Scientist: The target is a bacterial BolA family transcriptional regulator, with this sequence: MTMQQVEVEAWVESALAGSSCTAEDLTGTSDHWRLRVSWNGFVGMSLLQQHRRVMDIMRPRMEGGGDGAVHAVEIHTKTEE

The starting nanobody, numbered sequentially along its chain, is: DVQLQASGGGSVQAGGSLRLSCVASQNLSIFGMLGWYRQVPGSQRERVALIAKGETIYAGSVEGRFTISRDNAKNSIYLQMNNLKPEDSAVYYCRALFGREYWGQGTQVTVSS

Co-folded model of the target and the binder:
Amino acid sequence: MTMQQVEVEAWVESALAGSSCTAEDLTGTSDHWRLRVSWNGFVGMSLLQQHRRVMDIMRPRMEGGGDGAVHAVEIHTKTEE
Amino acid sequence: DVQLQASGGGSVQAGGSLRLSCVASQNLSIFGMLGWYRQVPGSQRERVALIAKGETIYAGSVEGRFTISRDNAKNSIYLQMNNLKPEDSAVYYCRALFGREYWGQGTQVTVSS
């Protein structure tokens, strides 16, 4: 079962208190998502650490270890200044 | 710790109504998402209705017949099910998201023709 756009956004925001996530359905199939995550908690993290943190949040919903609701993600992170 | 307790299931004839309730052990305001799901034996659990980020989404098969709602004072979410059909027969689960997902234990709905 795939996720809705607001479900993907809520999944990320719930794991990163105070963050904002915008999800874009890249293919129209509700399983390829571009995630734009803004979170002040990224301060002090490298870009790799930020992306890994978001990927770890998504992993329970991904193929290859999760429930397969999400096939692919493209991650963009931003600190709030 | 989050616990969800679903109730309100039962048997009803087609065309009837039921109201499901789910009581949370925490204020509903902490949850990023609240919803109802259902499952028949041998099938995957399917989304029925959810509330997330101020929006409400229904499965197409129940739109116009089911209404999800919440009562923050009672830490409860509801599913009002009208014009029930035999294909609505399932175990209904409430779901909440706070860092991870939490599920109620389910309540059986049986609709006879």
């Amino acid at each position: 079962m795939t996720m809705q756009q607001v479900e993907v956004e809520a999944w990320v925001e719930s794991a990163l208190a105070g963050s904002s996530c915008t999800a874009e359905d890249l293919t129209g199939t509700s399983d390829h998502w571009r995630l734009r995550v803004s979170w002040n908690g990224f301060v002090g993290m490298s870009l790799l650490q930020q992306h890994r943190r978001v990927m770890d949040i998504m992993r329970p919903r991904m193929e290859g270890g999760g429930d397969g609701a999400v096939h692919a993600v493209e991650i963009h992170t931003k600190t709030e200044e | 710790d989050v616990q969800l307790q679903a109730s309100g299931g039962g048997s009803v004839q087609a065309g009837g109504s039921l109201r499901l309730s789910c009581v949370a052990s925490q204020n509903l305001s902490i949850f990023g998402m609240l919803g109802w799901y259902r499952q028949v034996p041998g099938s995957q659990r399917e989304r029925v209705a959810l509330i997330a980020k101020g929006e409400t989404i229904y499965a197409g098969s129940v739109e116009g017949r089911f209404t999800i709602s919440r009562d923050n004072a009672k830490n409860s979410i509801y599913l009002q099910m009208n014009n029930l059909k035999p294909e609505d027969s399932a175990v209904y689960y409430c779901r909440a998201l706070f860092g991870r997902e939490y599920w109620g234990q389910g309540t059986q709905v049986t609709v006879s023709s």

Colleague: The structures and binding effects are all predictions, so they may be mistaken.

Scientist: What does A52P do in the nanobody's CDR2?

Colleague: It is expected to hurt badly. Ala52 rests against the target's helical Val6, while the proline variant has no reliable binding pose. Proline's ring may crowd this spot or distort the loop. The starting design remains our template, the best design so far.

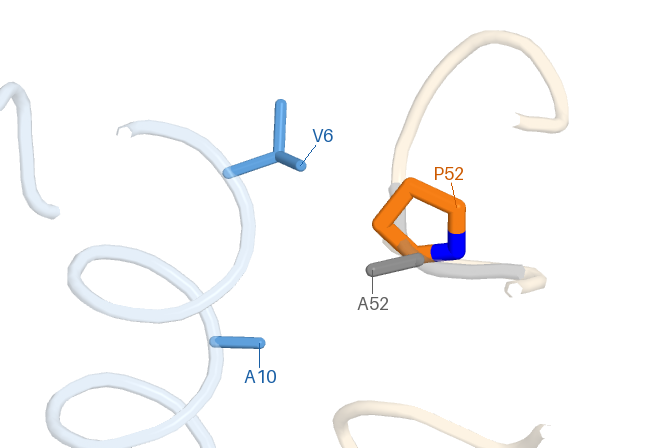
A52P beside target Val6 and Ala10, with the old side chain gray, the new one orange and target residues blue. Dashes in these pictures mark polar contacts in a single prediction; the text counts only contacts that most of the models share.

Scientist: And E55F, in the same loop?

Colleague: Expect that to hurt a great deal. Glu55 only grazes the target's Val6, and with phenylalanine the complex cannot be placed confidently. A large ring may not fit here, even beside a hydrophobic neighbor.

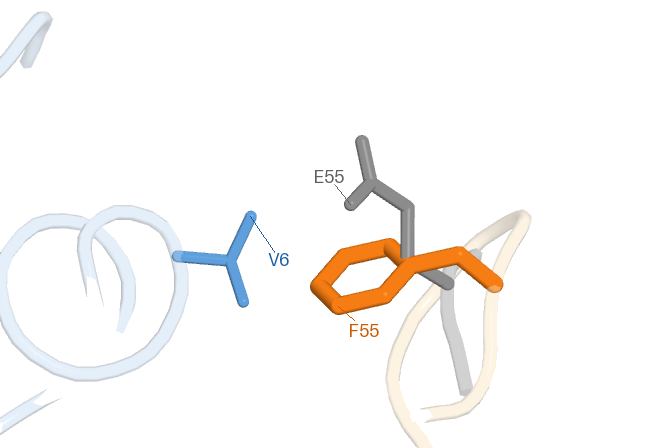
E55F near target Val6, with the variant laid onto the earlier design's pose.

Scientist: How about F98Y in CDR3?

Colleague: Little change is expected. Either ring just brushes the target's Ser14, so the added hydroxyl seems to offer nothing. The nanobody's Arg47 loses its hydrogen bond to the backbone of target Thr2, without an evident cost. The template stays.

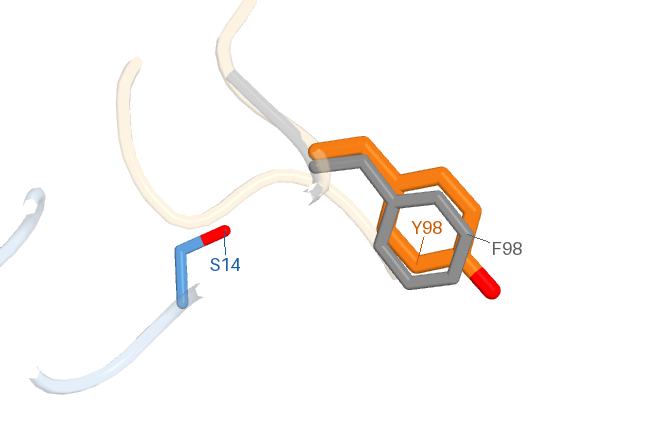
F98Y near target Ser14.

Scientist: What happens with K53H in CDR2?

Colleague: This swap is expected to hurt. Lys53 lies against the target's helical Glu9 and Glu13, forms salt bridges with both, and hydrogen-bonds to the backbone of Cys21 in a strand. Histidine gives no dependable pose, probably because it is shorter and mostly uncharged.

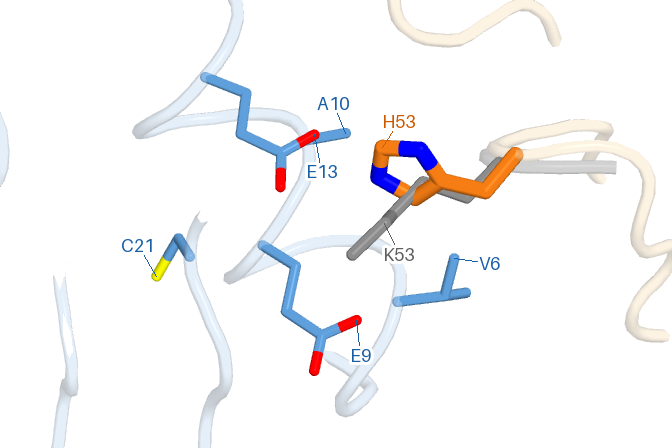
K53H among target Glu9, Glu13 and Cys21.

Scientist: And K53W?

Colleague: Tryptophan is expected to hurt severely, and it also leaves the pose uncertain. It brings bulk but no positive charge to the two target glutamates, so it is unlikely to replace lysine's salt bridges.

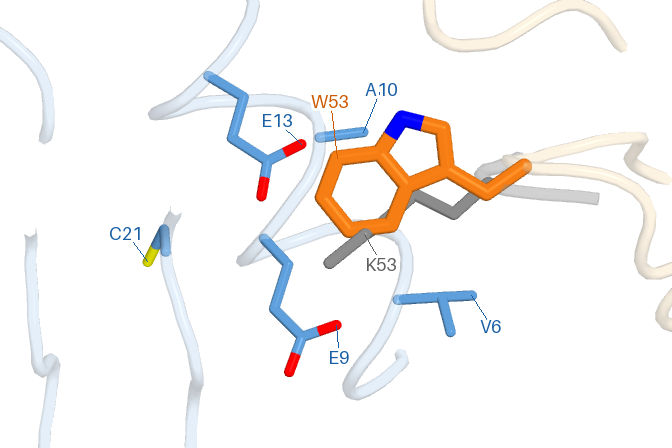
K53W among target Glu9, Glu13 and Cys21, with the variant laid onto the earlier design's pose.

Scientist: Back at position 52, what about A52H?

Colleague: It is expected to hurt, though less than proline. Alanine's snug contact with target Val6 gives way to an unsettled complex. Taken together, the two swaps suggest there is room for little more than a methyl group.

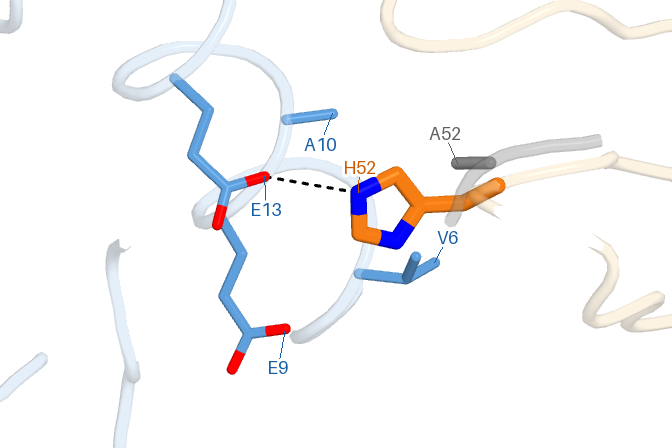
A52H near target Val6, Glu9, Ala10 and Glu13.

Scientist: How does I57N fare, also in CDR2?

Colleague: We can expect it to hurt. Ile57 leans on Gln4 in the target's N-terminal loop, and asparagine yields no trustworthy pose. Although glutamine has a polar tip, its carbon stem may be better served by a hydrophobic partner.

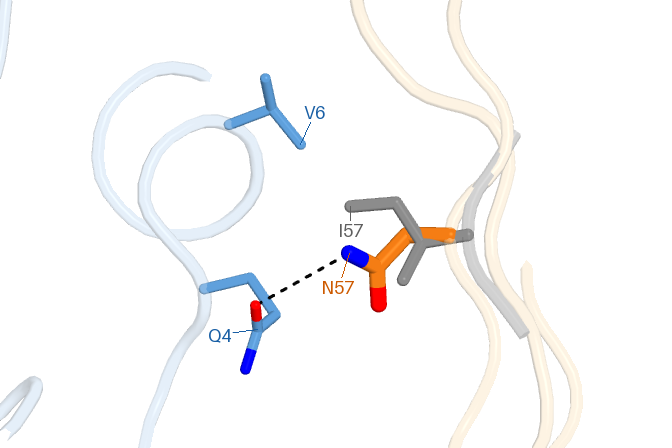
I57N near target Gln4 and Val6.

Scientist: What about F98H?

Colleague: Predicted binding stays about level. Phenylalanine's slight touch on target Ser14 disappears, and histidine finds no lasting contact. The nanobody's Gly99 also loses its backbone hydrogen bond to Ser14, which appears tolerable here. We keep Phe98.

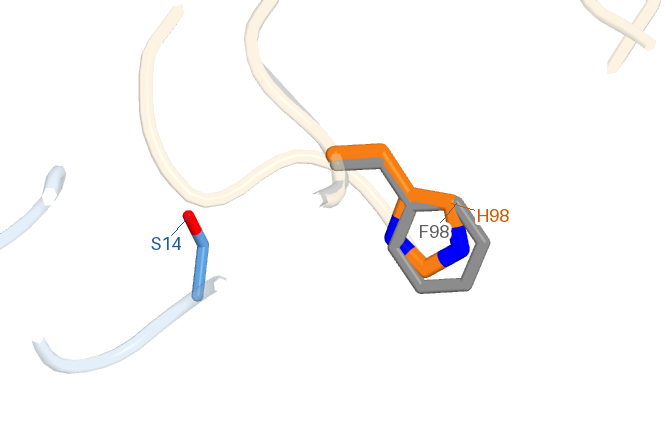
F98H near target Ser14.

Scientist: And G32F in CDR1?

Colleague: That is expected to help. Gly32 hardly reaches the target's Ala10, whereas phenylalanine settles against Glu13 and Ser14 on the same helix. The ring probably covers surface that glycine leaves bare. This variant becomes the template.

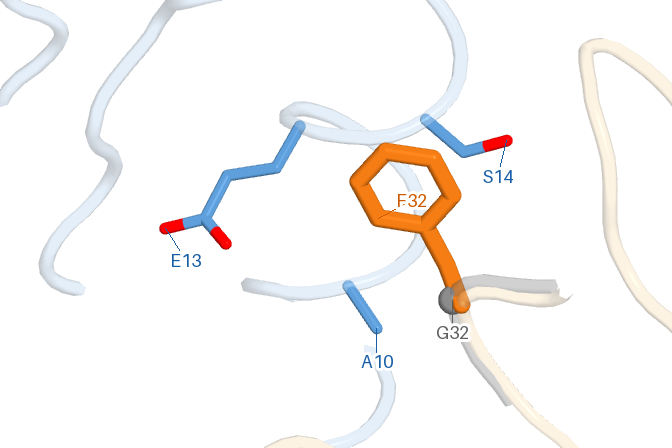
G32F beside target Ala10, Glu13 and Ser14.

Scientist: With that template, what does E101D do in CDR3?

Colleague: It is expected to help, so Asp101 joins Phe32 in the template. Glu101 presses against the target's Trp11, while the shorter aspartate only skims Trp11 and Arg61. Elsewhere, the nanobody's Lys53 gains packing on target Glu13, but its Gln44 loses a hydrogen bond to the backbone of target Met1, and its Arg47 loses packing on that residue. These mixed changes don't clearly explain the gain.

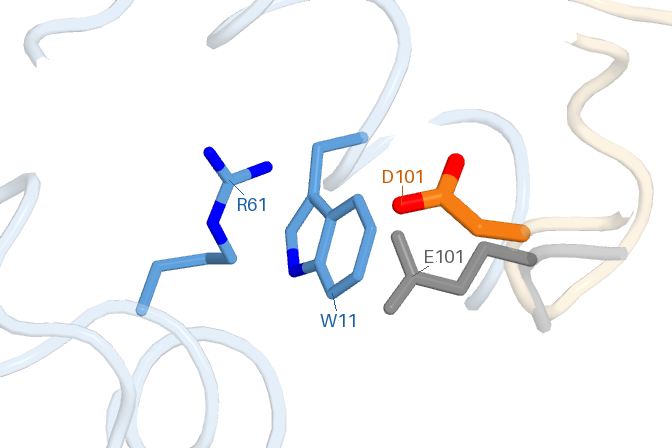
E101D near target Trp11 and Arg61.

Scientist: What about G99N, in the same loop?

Colleague: Asparagine there is expected to hurt. Gly99 hydrogen-bonds through its backbone to target Ser14, and Asn99 holds no steady contact. Since F98H loses that bond without a clear penalty, glycine's small size or backbone freedom may matter as well.

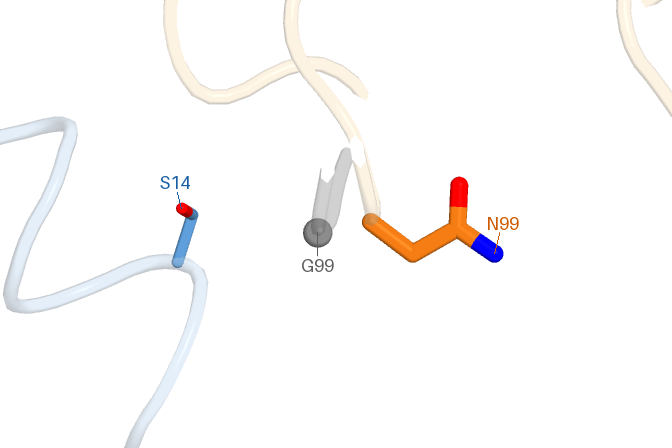
G99N near target Ser14.

Scientist: How does K53D compare with the template?

Colleague: It is expected to hurt heavily, and no convincing pose emerges. A short acid replaces the lysine that bridges target Glu9 and Glu13 and reaches the Cys21 backbone, probably turning attraction into repulsion. All three replacements point to a need for length and positive charge.

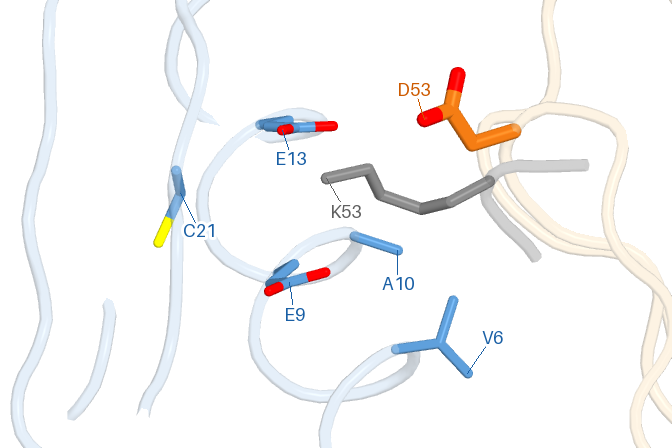
K53D among target Glu9, Glu13 and Cys21.

Scientist: And L97T in CDR3?

Colleague: This one is expected to hurt. Leu97 spans Ala10, Trp11 and Ser14 on the target helix, while the smaller, more polar threonine keeps only Trp11. The nanobody's Met33 picks up target Ala10 and Trp11, and its Gln44 regains the bond to Met1, but apparently these don't compensate.

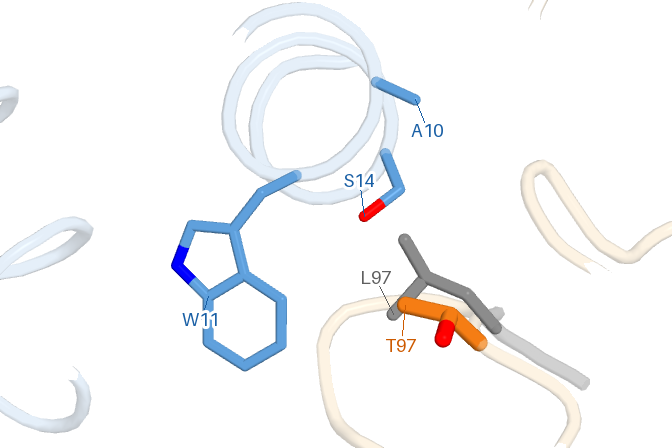
L97T beside target Ala10, Trp11 and Ser14.

Scientist: What does L97I do?

Colleague: Isoleucine is expected to hurt far more plainly than its resemblance to leucine suggests: the penalty is large. In place of leucine's fit against target Ala10, Trp11 and Ser14, there is no secure pose. Isoleucine and threonine both branch next to the backbone, so shape probably counts as well as hydrophobicity.

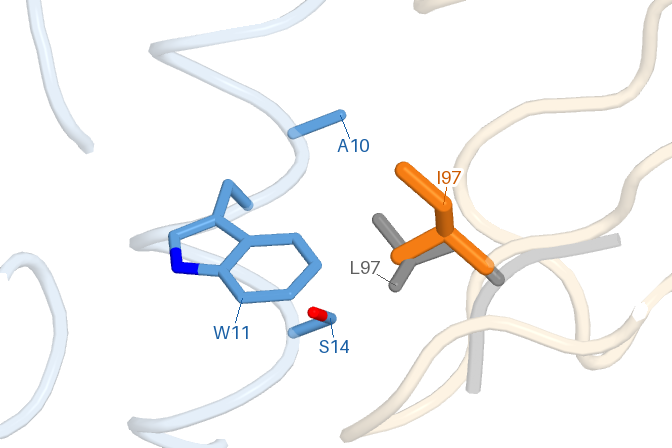
L97I beside target Ala10, Trp11 and Ser14.

Scientist: And F98P?

Colleague: Expect it to hurt sharply. Proline still brushes target Ser14, as phenylalanine does, but the nanobody's Gly99 loses its bond to that serine. Histidine loses the same bond with little effect, so the likelier cause is proline's constraint on the CDR3 backbone.

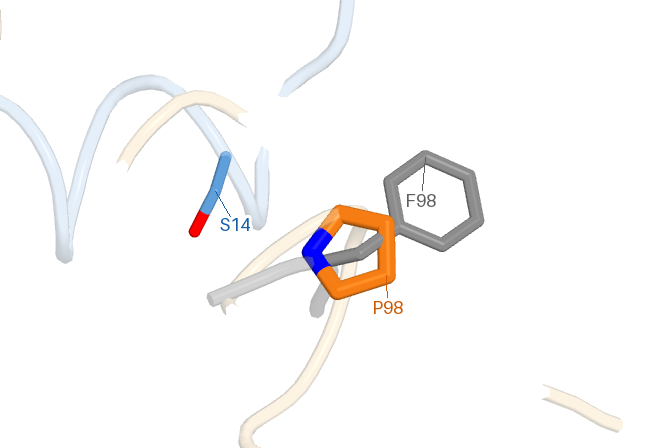
F98P near target Ser14.

Scientist: How about F98M?

Colleague: No real difference is expected, and the template keeps Phe98. Methionine makes the same glancing contact with target Ser14. With tyrosine and histidine also tolerated, this side chain seems to contribute little to the interface.

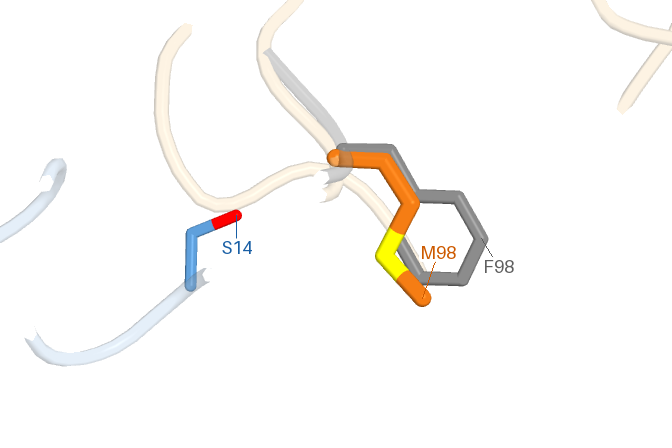
F98M near target Ser14.

Scientist: What happens with M33L in CDR1?

Colleague: The swap is expected to help, and it goes into the template. Both side chains sit against the target's helical Glu7, and the nanobody's Glu55 now packs against target Val6. The less flexible leucine may seat the loops better, though the contacts give only a hint of that.

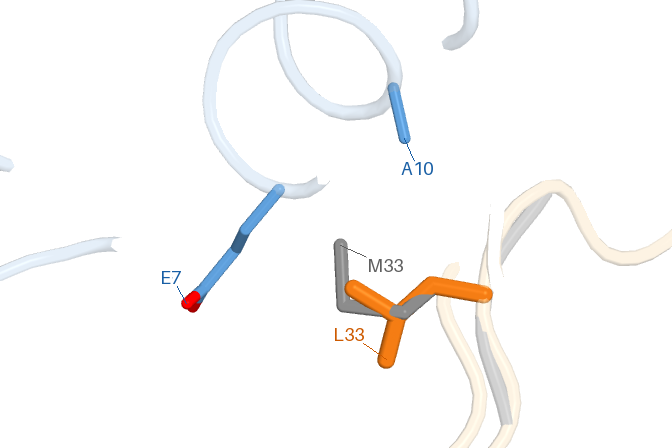
M33L beside target Glu7 and Ala10.

Scientist: And E55D?

Colleague: It is expected to hurt, so Glu55 stays. Glutamate rests on target Val6 in this template, but aspartate, one carbon shorter, scarcely reaches it. The nanobody's Lys53 also loses packing on target Glu13. Alongside E55F, this suggests the position needs reach without a bulky ring.

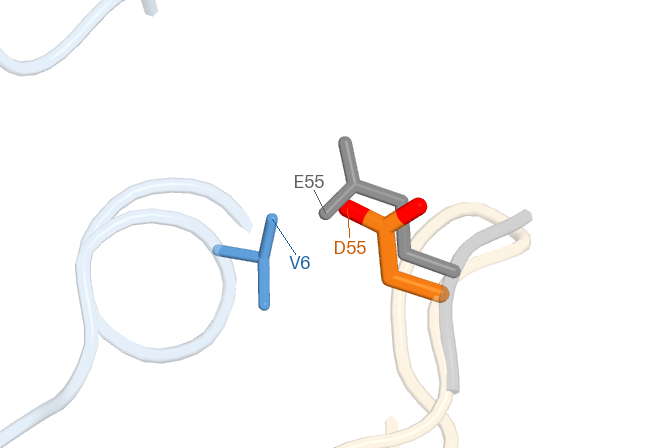
E55D near target Val6.

Scientist: Which design comes out best overall?

Colleague: The one with G32F+M33L+E101D. It is predicted to bind far better than the start, with moderate confidence in the modelled interface. Its sequence is: DVQLQASGGGSVQAGGSLRLSCVASQNLSIFFLLGWYRQVPGSQRERVALIAKGETIYAGSVEGRFTISRDNAKNSIYLQMNNLKPEDSAVYYCRALFGRDYWGQGTQVTVSS

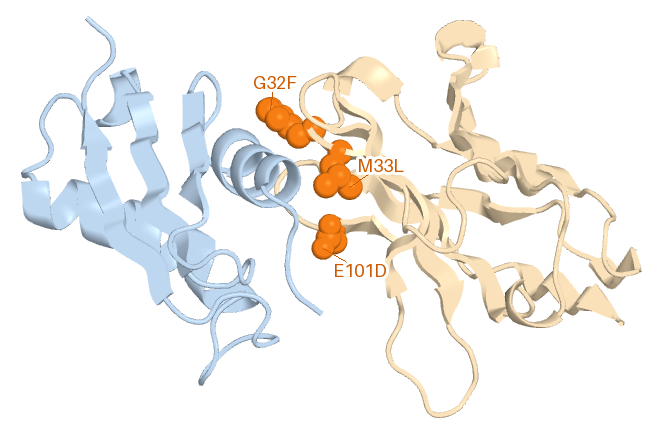
The whole final complex, with the target pale blue, the nanobody pale orange and the side chains that differ from the start as orange spheres.

Scientist: So what does this target want from a binder?

Colleague: The predictions favor close coverage of the target helix from Val6 to Ser14, plus a long positive side chain for its acidic patch. On the nanobody, that means Lys53 between target Glu9 and Glu13, Leu97 across Ala10, Trp11 and Ser14, Phe32 over Glu13 and Ser14, and Leu33 against Glu7. Target Val6 suits a small Ala52 and a long Glu55, and target Gln4 suits a hydrophobic Ile57. In CDR3, Gly99 and the shorter acid Asp101 are favored.

The nanobody's Arg47 and Arg95 form salt bridges with target Glu7, although Arg95 also lies near the like charge of target Arg61. The nanobody's Tyr37, Arg47 and Leu50 hold the target's N-terminal loop. No swap tests those four positions.

The predictions argue against proline at nanobody positions 52 and 98, bulky rings at 52 and 55, losing the positive charge at 53, shortening 55, a small polar residue at 57, branching next to the backbone at 97, and asparagine at 99. Position 98 otherwise accepts varied side chains, with no expected gain from those tried.